# Reading an Arginine-Rich, Proline-Lined Surface: A Minibinder Case Study

The target is a luciferase domain-containing protein from Gemmatimonadota.

Target sequence: MTGAEREAFALRVMKEVRRWPGVQMRTHVNPLAEDPDDGIEFRLYGRQIGHVHHDCSVHVSLTRALKQTVIEQGLALPLVQAGSPAWVAFLPEIPEDAQRVIWLLRLNYVRLRRQRLSPDAAAASELLREHEGALGELTPSIATVLQRTQARAPRPLPPMT

Starting binder sequence: MELTPFEEQAVREFRKYLKAGDYGKAAELMDEYVEHIAKHADPDDADQHYQRLMELFAYVRRQ

Folding the sequences together gives this model.
């Protein structure tokens, strides 16, 4: 993509995703870079949904199971990184690829909303249905994986030796 | 939010190398902690540990 195309892509993603209820935008930080500003990051409930780098490469933090199904269906690429079992990558080639990136981020947004939905929050249920509708028709494998994930506190790790 | 002993150690060491300007050792430290997560975390927990660790390193970097 050209510089103008990269700008149009990033603007389309930001304009849509920042409007989703509960989503916060912040600078994506590379803690090892001399300039740590490495793009834009979207967050919900203290969890990162995903981020867009300045070069428009995109990483999305799914579950291990969602990652497997999304990659098998050619919807994203694996992110090759040790200790990061749930991330996928997307490399946009045209500005219209923003639609696929928004879809990936929405898949993750719906997952996180389902895990934290209060049973007595009718307005939250309406929001969830609207975003599920915007995902369109899901394959049975994605739909099944989307329904079964549960939020829990992770088990503590032993200290480094 | 309260830090676990694992997280306290990671933050302390990372801050030390950043204050020294030793990004090489900071990168090695990060790789060691990521490898520790890969080796010891329950597979269902590994991404949450990774994300939280990266958040802590990003926080320290911005200070």
């Amino acid at each position: 993509m050209t510089g103008a195309e990269r700008e149009a892509f990033a603007l389309r993603v930001m304009k849509e995703v920042r409007r989703w209820p509960g989503v916060q935008m912040r600078t994506h930080v590379n803690p090892l870079a001399e300039d740590p500003d490495d793009g834009i990051e979207f967050r919900l409930y203290g969890r990162q949904i995903g981020h867009v780098h300045h070069d428009c490469s995109v990483h999305v933090s799914l579950t291990r199971a969602l990652k497997q199904t999304v990659i098998e269906q050619g919807l994203a690429l694996p992110l090759v990184q040790a200790g990061s079992p749930a991330w996928v990558a997307f490399l946009p080639e045209i500005p219209e690829d923003a639609q696929r990136v928004i879809w990936l981020l929405r898949l993750n947004y719906v997952r996180l909303r389902r895990q934290r939905l209060s049973p007595d929050a009718a307005a939250a249920s309406e929001l969830l249905r609207e975003h599920e509708g915007a995902l369109g028709e899901l394959t049975p494998s994605i739909a099944t994986v989307l329904q079964r994930t549960q939020a829990r506190a992770p088990r503590p790790l032993p200290p480094m030796t | 939010m309260e830090l676990t002993p694992f997280e306290e150690q990671a933050v302390r060491e990372f801050r030390k190398y950043l204050k020294a300007g030793d990004y090489g050792k900071a990168a090695e430290l990060m790789d060691e902690y990521v490898e520790h997560i890969a080796k010891h975390a329950d597979p269902d927990d590994a991404d949450q540990h990774y994300q939280r660790l990266m958040e802590l390193f990003a926080y320290v970097r911005r200070q």

Every structure and every outcome below is computed, a model's opinion of the interface and not a laboratory measurement.

## The proline-rich tail and the P31 loop

The first design carries two substitutions, H36F in helix 2 and R62E near the end of helix 3. Basically, the pair is predicted to push binding nowhere, and the working design stays as it is. In the starting binder, H36 hydrogen-bonds to the backbone of the target's P158 and rests against P158 and M160. F36 gives up that bond and lies against L157 and M160 instead. R62 sits near the like-charged R26 of the target and touches V29; E62 keeps only the V29 contact. Elsewhere, the binder's D47 loses its salt bridge with the target's R47. The likely reading is that new nonpolar contact roughly pays for lost polar contact.

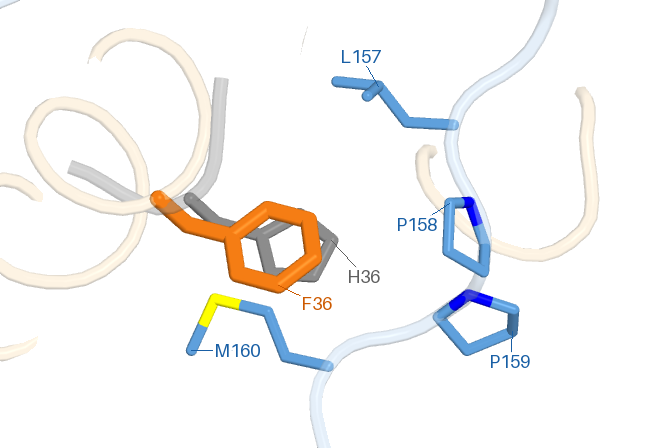
H36F in close-up, with the old side chain in gray, the new one in orange and the target's L157, P158, P159 and M160 in blue. These views use one predicted model apiece and draw its polar contacts as dashes; the text goes by what most predictions agree on, which may be fewer bonds.

The next design combines E32L in helix 2 with R61Q in helix 3. Should both be made, recognition of the target is predicted to deteriorate, so neither is kept. E32 has only a marginal contact with the target's M160. R61 does far more: it hydrogen-bonds to the backbone of P31, A33 and E34 in a target loop and packs against P31 and P36. The model finds no reliable placement for the variant, so its new contacts cannot be read. Glutamine is shorter than arginine and uncharged, which may leave the loop poorly held, though E32L could share the blame.

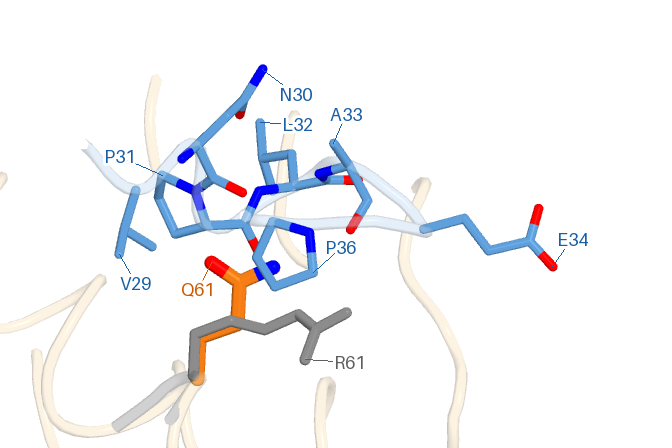
R61Q, laid onto the earlier design's pose, near the target's V29, N30, P31, L32, A33, E34 and P36.

## Helix 3 along the arginine patch

Q48E changes one residue in helix 3. In the event of this substitution, affinity for the target will probably stay put, and the working design is unchanged. Q48 packs against the target's R47 and P154. E48 keeps the P154 contact and forms a salt bridge with R47, as expected when an acid meets a base. That the new bridge brings no predicted gain is not explained by the contacts.

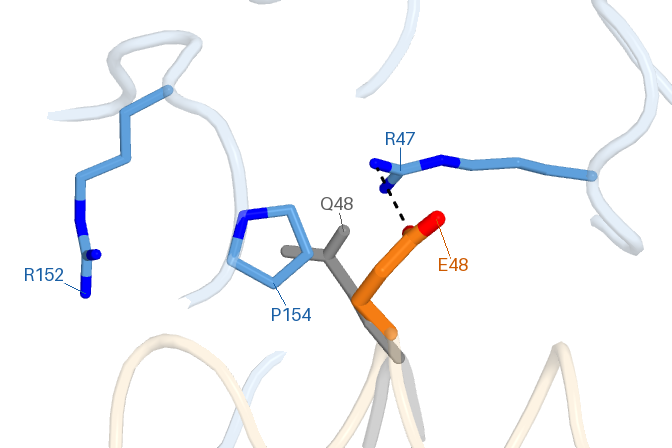
Q48E in close-up, with the target's R47, R152 and P154.

The following design pairs D45S with R61M, both in helix 3. Basically, the two together are predicted to push binding downward, and they are dropped. D45 forms a salt bridge with the target's R152, hydrogen-bonds to the backbone of R155 and packs against P154. R61 has the same loop contacts as before. Again the model settles on no trustworthy pose. Serine has no charge to offer an arginine, and methionine cannot replace arginine's hydrogen bonds; either loss could matter, and this design does not separate them.

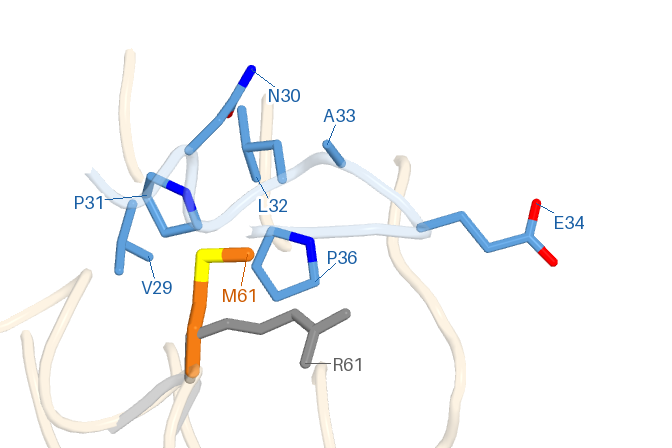
R61M, laid onto the earlier design's pose, near the target's V29, N30, P31, L32, A33, E34 and P36.

Y50F, also in helix 3, removes a single hydroxyl group. Should it be made, recognition of the target is predicted to continue unaltered, and tyrosine stays. Y50 hydrogen-bonds to the target's Q81 and packs against Q81 and S84. F50 loses the hydrogen bond but still lies on both residues and adds G83. The binder's D47 also loses its salt bridge with the target's R47. The retained aromatic ring probably supplies most of what this position offers.

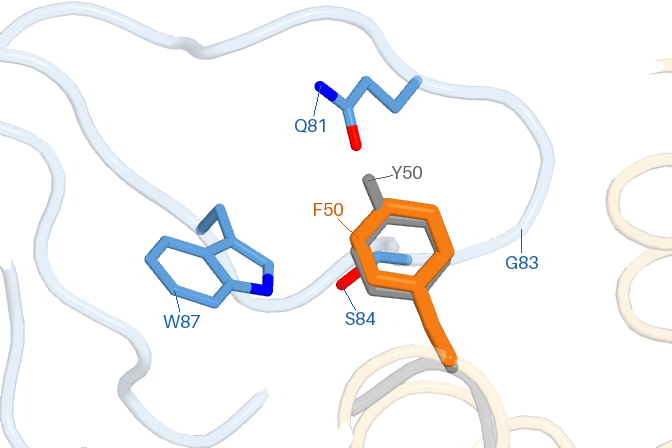
Y50F in close-up, with the target's Q81, G83, S84 and W87.

Further along helix 3, E55D shortens an acidic side chain while keeping its charge. In the event of this substitution, affinity for the target will probably increase, and D55 joins the working design. E55 forms salt bridges with the target's R26 and R43, with the like-charged E41 close by. D55 keeps the bridge to R43 and the proximity to E41, but lets go of R26. With one bridge fewer, the contacts do not explain the predicted gain.

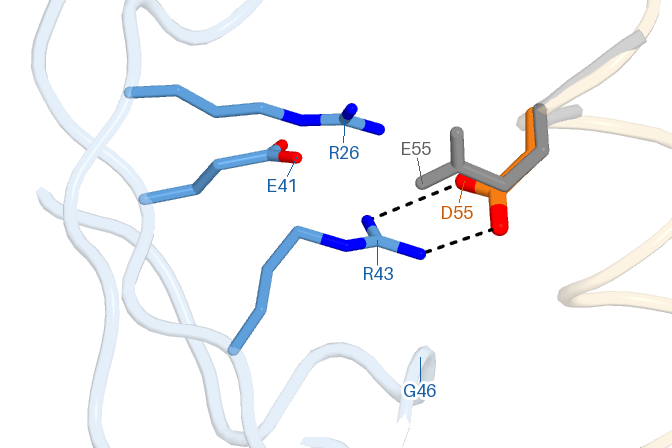
E55D in close-up, with the target's R26, E41, R43 and G46.

The next design joins D42E, in the loop before helix 3, with R61N. Basically, the pair is predicted to push binding downward, and the working design stands. At this stage D42 forms a salt bridge with the target's R152; E42 forms one with R155 instead. N61 still hydrogen-bonds to the backbone of P31 and A33 and touches P31, but it loses E34 and P36. The binder's R62 also gives up a salt bridge with the target's D37. Asparagine's shorter, neutral side chain probably covers less of the loop than arginine does, although the two substitutions are not tested apart.

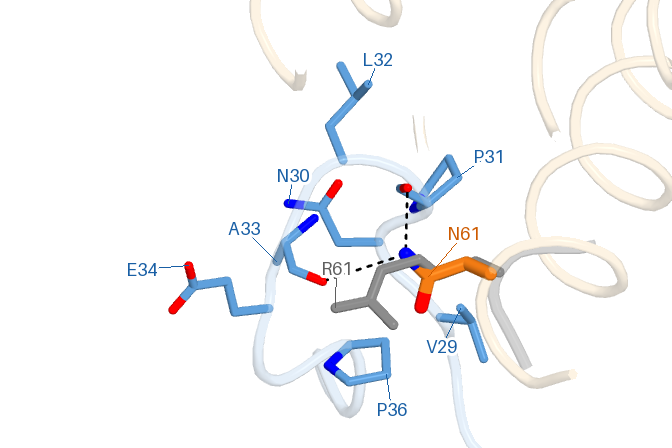
R61N in close-up, with the target's V29, N30, P31, L32, A33, E34 and P36.

## Where helix 2 turns into helix 3

Here H36Q in helix 2 is combined with P43D at the start of helix 3. Should both be made, recognition of the target is predicted to improve by a large margin, and both are carried forward. Q36 keeps the hydrogen bond to the backbone of P158 and the contact with M160. P43 has little to do with the target's R64, whereas D43 forms a salt bridge with it, hydrogen-bonds to its backbone and packs against T63 and R64. The neighboring D44 of the binder gains a salt bridge with the target's R111. Fresh negative charge facing arginines is a plausible source of the gain, but the pair was only tried together.

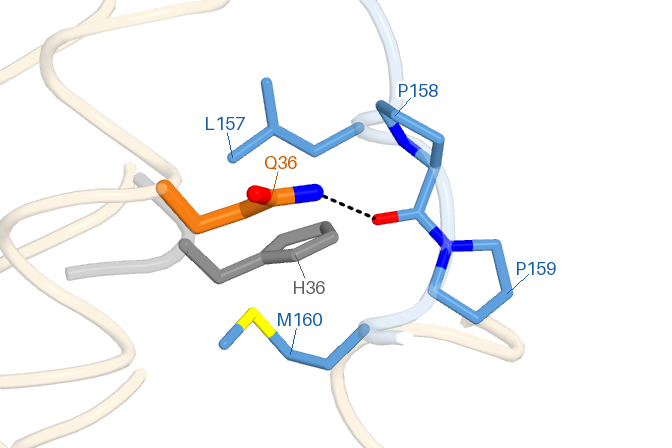
H36Q in close-up, with the target's L157, P158, P159 and M160.

Two nonpolar replacements follow: Q9L in helix 1 and Q48M in helix 3. In the event of both, affinity for the target will probably decrease, and neither is kept. Q9 hydrogen-bonds to the backbone of M160 and packs on that residue; L9 has only a faint contact there. M48 still rests against R47 and P154, as Q48 does. Elsewhere, the binder's Q36 loses its hydrogen bond to the backbone of P158. Leucine's inability to hydrogen-bond through its side chain may account for part of the drop, with the share due to Q48M unknown.

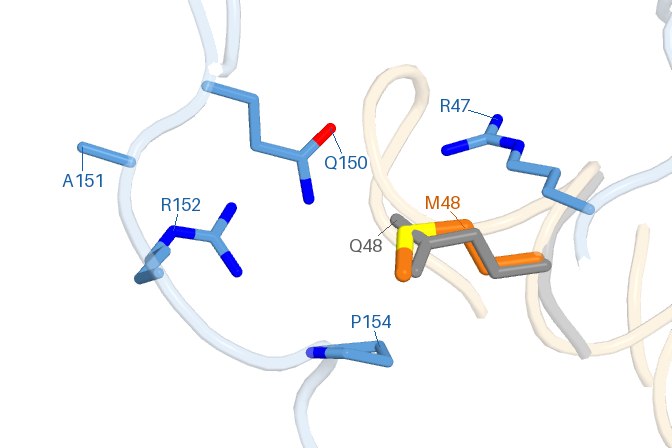
Q48M in close-up, with the target's R47, Q150, A151, R152 and P154.

## The M160 contact and its surroundings

This design brings together F6W in helix 1 and H49I in helix 3. Basically, the two are predicted to push binding upward, and both enter the working design. F6 packs on the target's L157 and P158, while W6 moves its contact to M160. H49 packs on P154 and L157 and hydrogen-bonds to the backbone of R155; I49 gives these up and also meets M160. The binder's H40 gains a hydrogen bond to the backbone of P159, while Q9 loses its contacts with M160. Two nonpolar side chains meeting a nonpolar methionine is a sensible reason for the gain, though neither substitution can be credited alone.

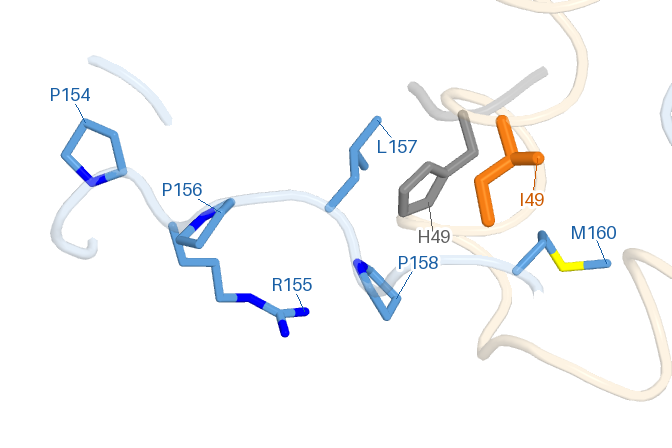
H49I in close-up, with the target's P154, R155, P156, L157, P158 and M160.

A38I enlarges a small side chain in helix 2. Should it be made, recognition of the target is predicted to continue unaltered, so alanine remains. A38 has no steady target contact, whereas I38 packs on P85. In exchange, the binder's D42 loses its salt bridge with R155, and D43 swaps its salt bridge with R64 for a hydrogen bond to that residue's backbone. The added nonpolar contact may simply be offset by weaker charge pairing.

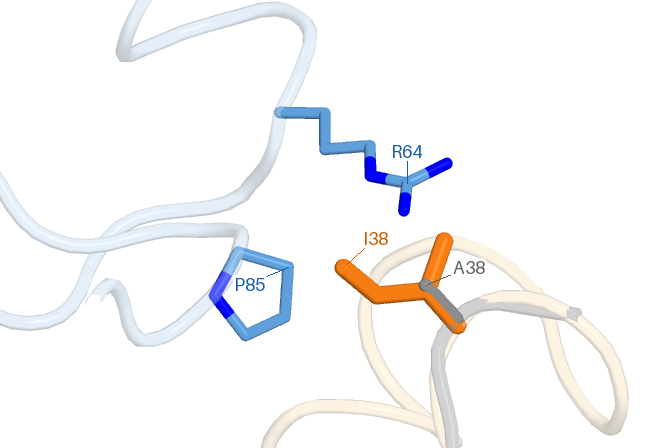
A38I in close-up, with the target's R64 and P85.

D55E restores the longer acid at position 55 of helix 3. In the event of this substitution, affinity for the target will probably stay put, and D55 is retained. D55 bridges to the target's R43; E55 bridges to both R43 and R26, but comes close to the like-charged E41. Both acids satisfy R43, which may be why they are predicted to perform alike here. The earlier advantage of aspartate therefore does not reappear in this context.

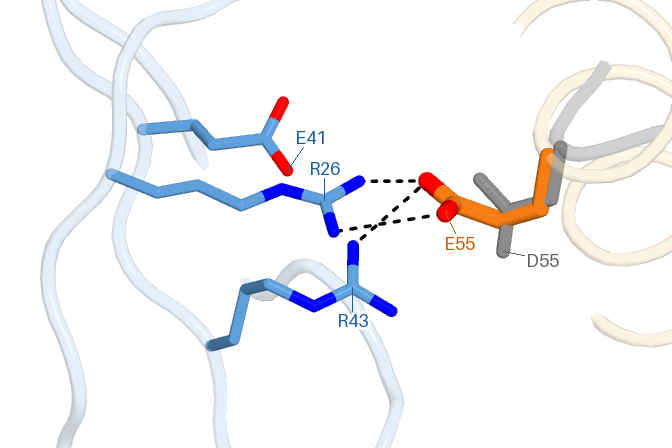
D55E in close-up, with the target's R26, E41 and R43.

K19R exchanges one positively charged residue for another in helix 1. Basically, it is predicted to push binding nowhere, and lysine stays. Neither K19 nor R19 has a steady contact with the target. With the charge preserved and no partner nearby, little change is to be expected.

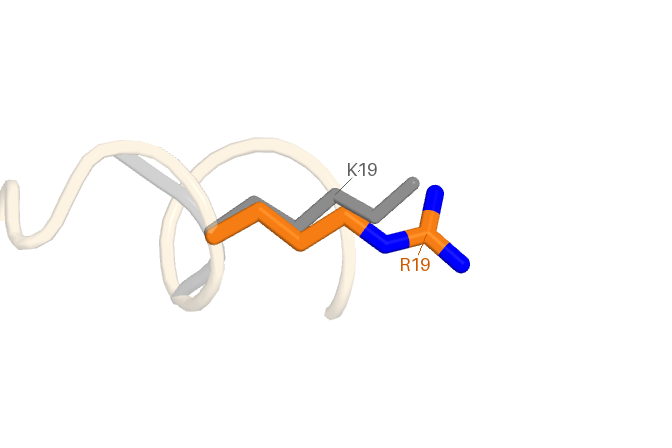
K19R in close-up, with no target residue near enough to be drawn.

## Helix 3 against R155 and R47

D45W replaces a small acid in helix 3 with a large aromatic residue. Should it be made, recognition of the target is predicted to deteriorate severely, and D45 is kept. D45 forms a salt bridge with the target's R155 and packs on P158. W45 lies against R152 and R155 but has no charge to pair with them. The whole binder shifts: F14 loses P31 and L32, and Y23 loses L32. Losing the acid and adding so much bulk probably both contribute.

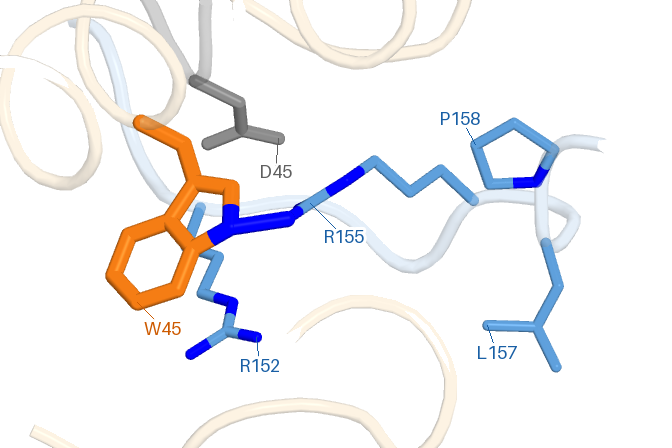
D45W in close-up, with the target's R152, R155, L157 and P158.

Q48Y places an aromatic ring at a neighboring stretch of helix 3. In the event of this substitution, affinity for the target will probably decrease, and glutamine stays. Q48 packs on the target's R47 and L157; Y48 keeps R47 but exchanges L157 for P154. Nearby, H40 loses its hydrogen bond to the backbone of P159, D45 its contact with P158 and I49 its contact with M160. The larger ring may disturb these neighbors.

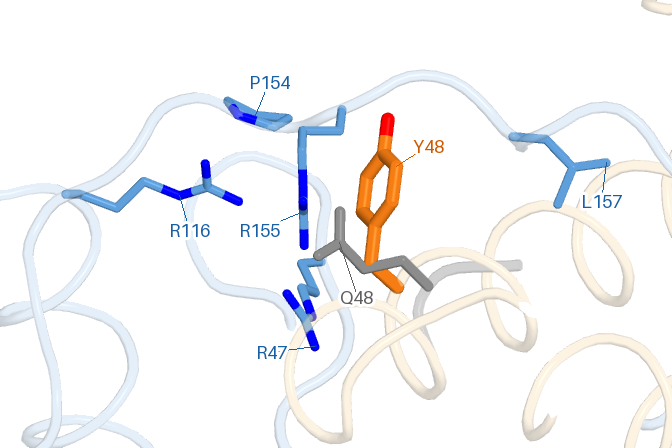
Q48Y in close-up, with the target's R47, R116, P154, R155 and L157.

The next design changes two adjacent residues in helix 3, D47K and Q48H. Basically, the pair is predicted to push binding sharply downward, and the working design stands. D47 forms a salt bridge with the target's R47 and hydrogen-bonds to S61, S84 and W87, while Q48 packs on R47 and L157. The model cannot place the variant dependably, so no replacement contacts can be described. Lysine would bring a positive charge toward R47 where an acid was, a likely cause of trouble, though Q48H may add to it.

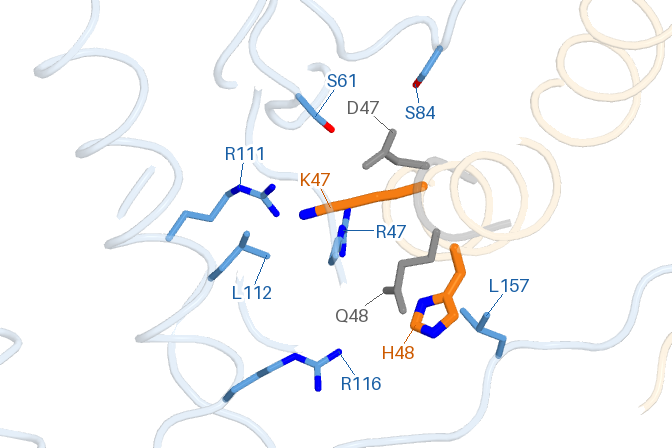
D47K and Q48H, laid onto the earlier design's pose, near the target's R47, S61, S84, R111, L112, R116 and L157.

## The complete interface

The best design overall is the one that gained F6W and H49I, on top of E55D, H36Q and P43D. It is predicted to bind far better than the starting binder.

Final binder sequence: MELTPWEEQAVREFRKYLKAGDYGKAAELMDEYVEQIAKHADDDDADQIYQRLMDLFAYVRRQ

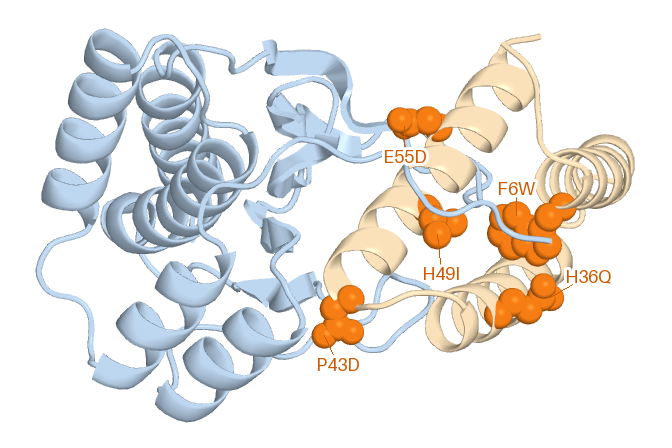
The whole final complex, with the target in pale blue, the binder in pale orange and the side chains that differ from the start shown as orange spheres.

## What this target wants from a binder

The predictions favor acids opposite the target's arginines. In the final model, D42 and D45 pair with R155, D43 with R64, D47 with R47 and D55 with R43. Tryptophan at 45 is best avoided, and so, probably, is lysine at 47, although it was tried only alongside Q48H. At 55 either acid serves, with aspartate ahead in one of two comparisons.

They also favor a long, positively charged side chain at 61, where R61 reaches the backbone of P31, A33 and E34. Glutamine, methionine and asparagine all accompany predicted losses there, each time with a second substitution present. Around that loop, F14, Y23, M30, M54 and F57 give nonpolar cover to L32, most of them touching P31 too; these positions were not varied.

Near M160, nonpolar side chains at 6 and 49 look favorable as a pair. Position 36 tolerates different chemistry, and its glutamine belongs to a strongly favored pair. Position 48 accepts glutamine or glutamate, while tyrosine is predicted to hurt. Changes at 19, 38 and 50 matter little in the forms tried, so effort is better spent on keeping the charge pairs and the P31 loop contacts intact.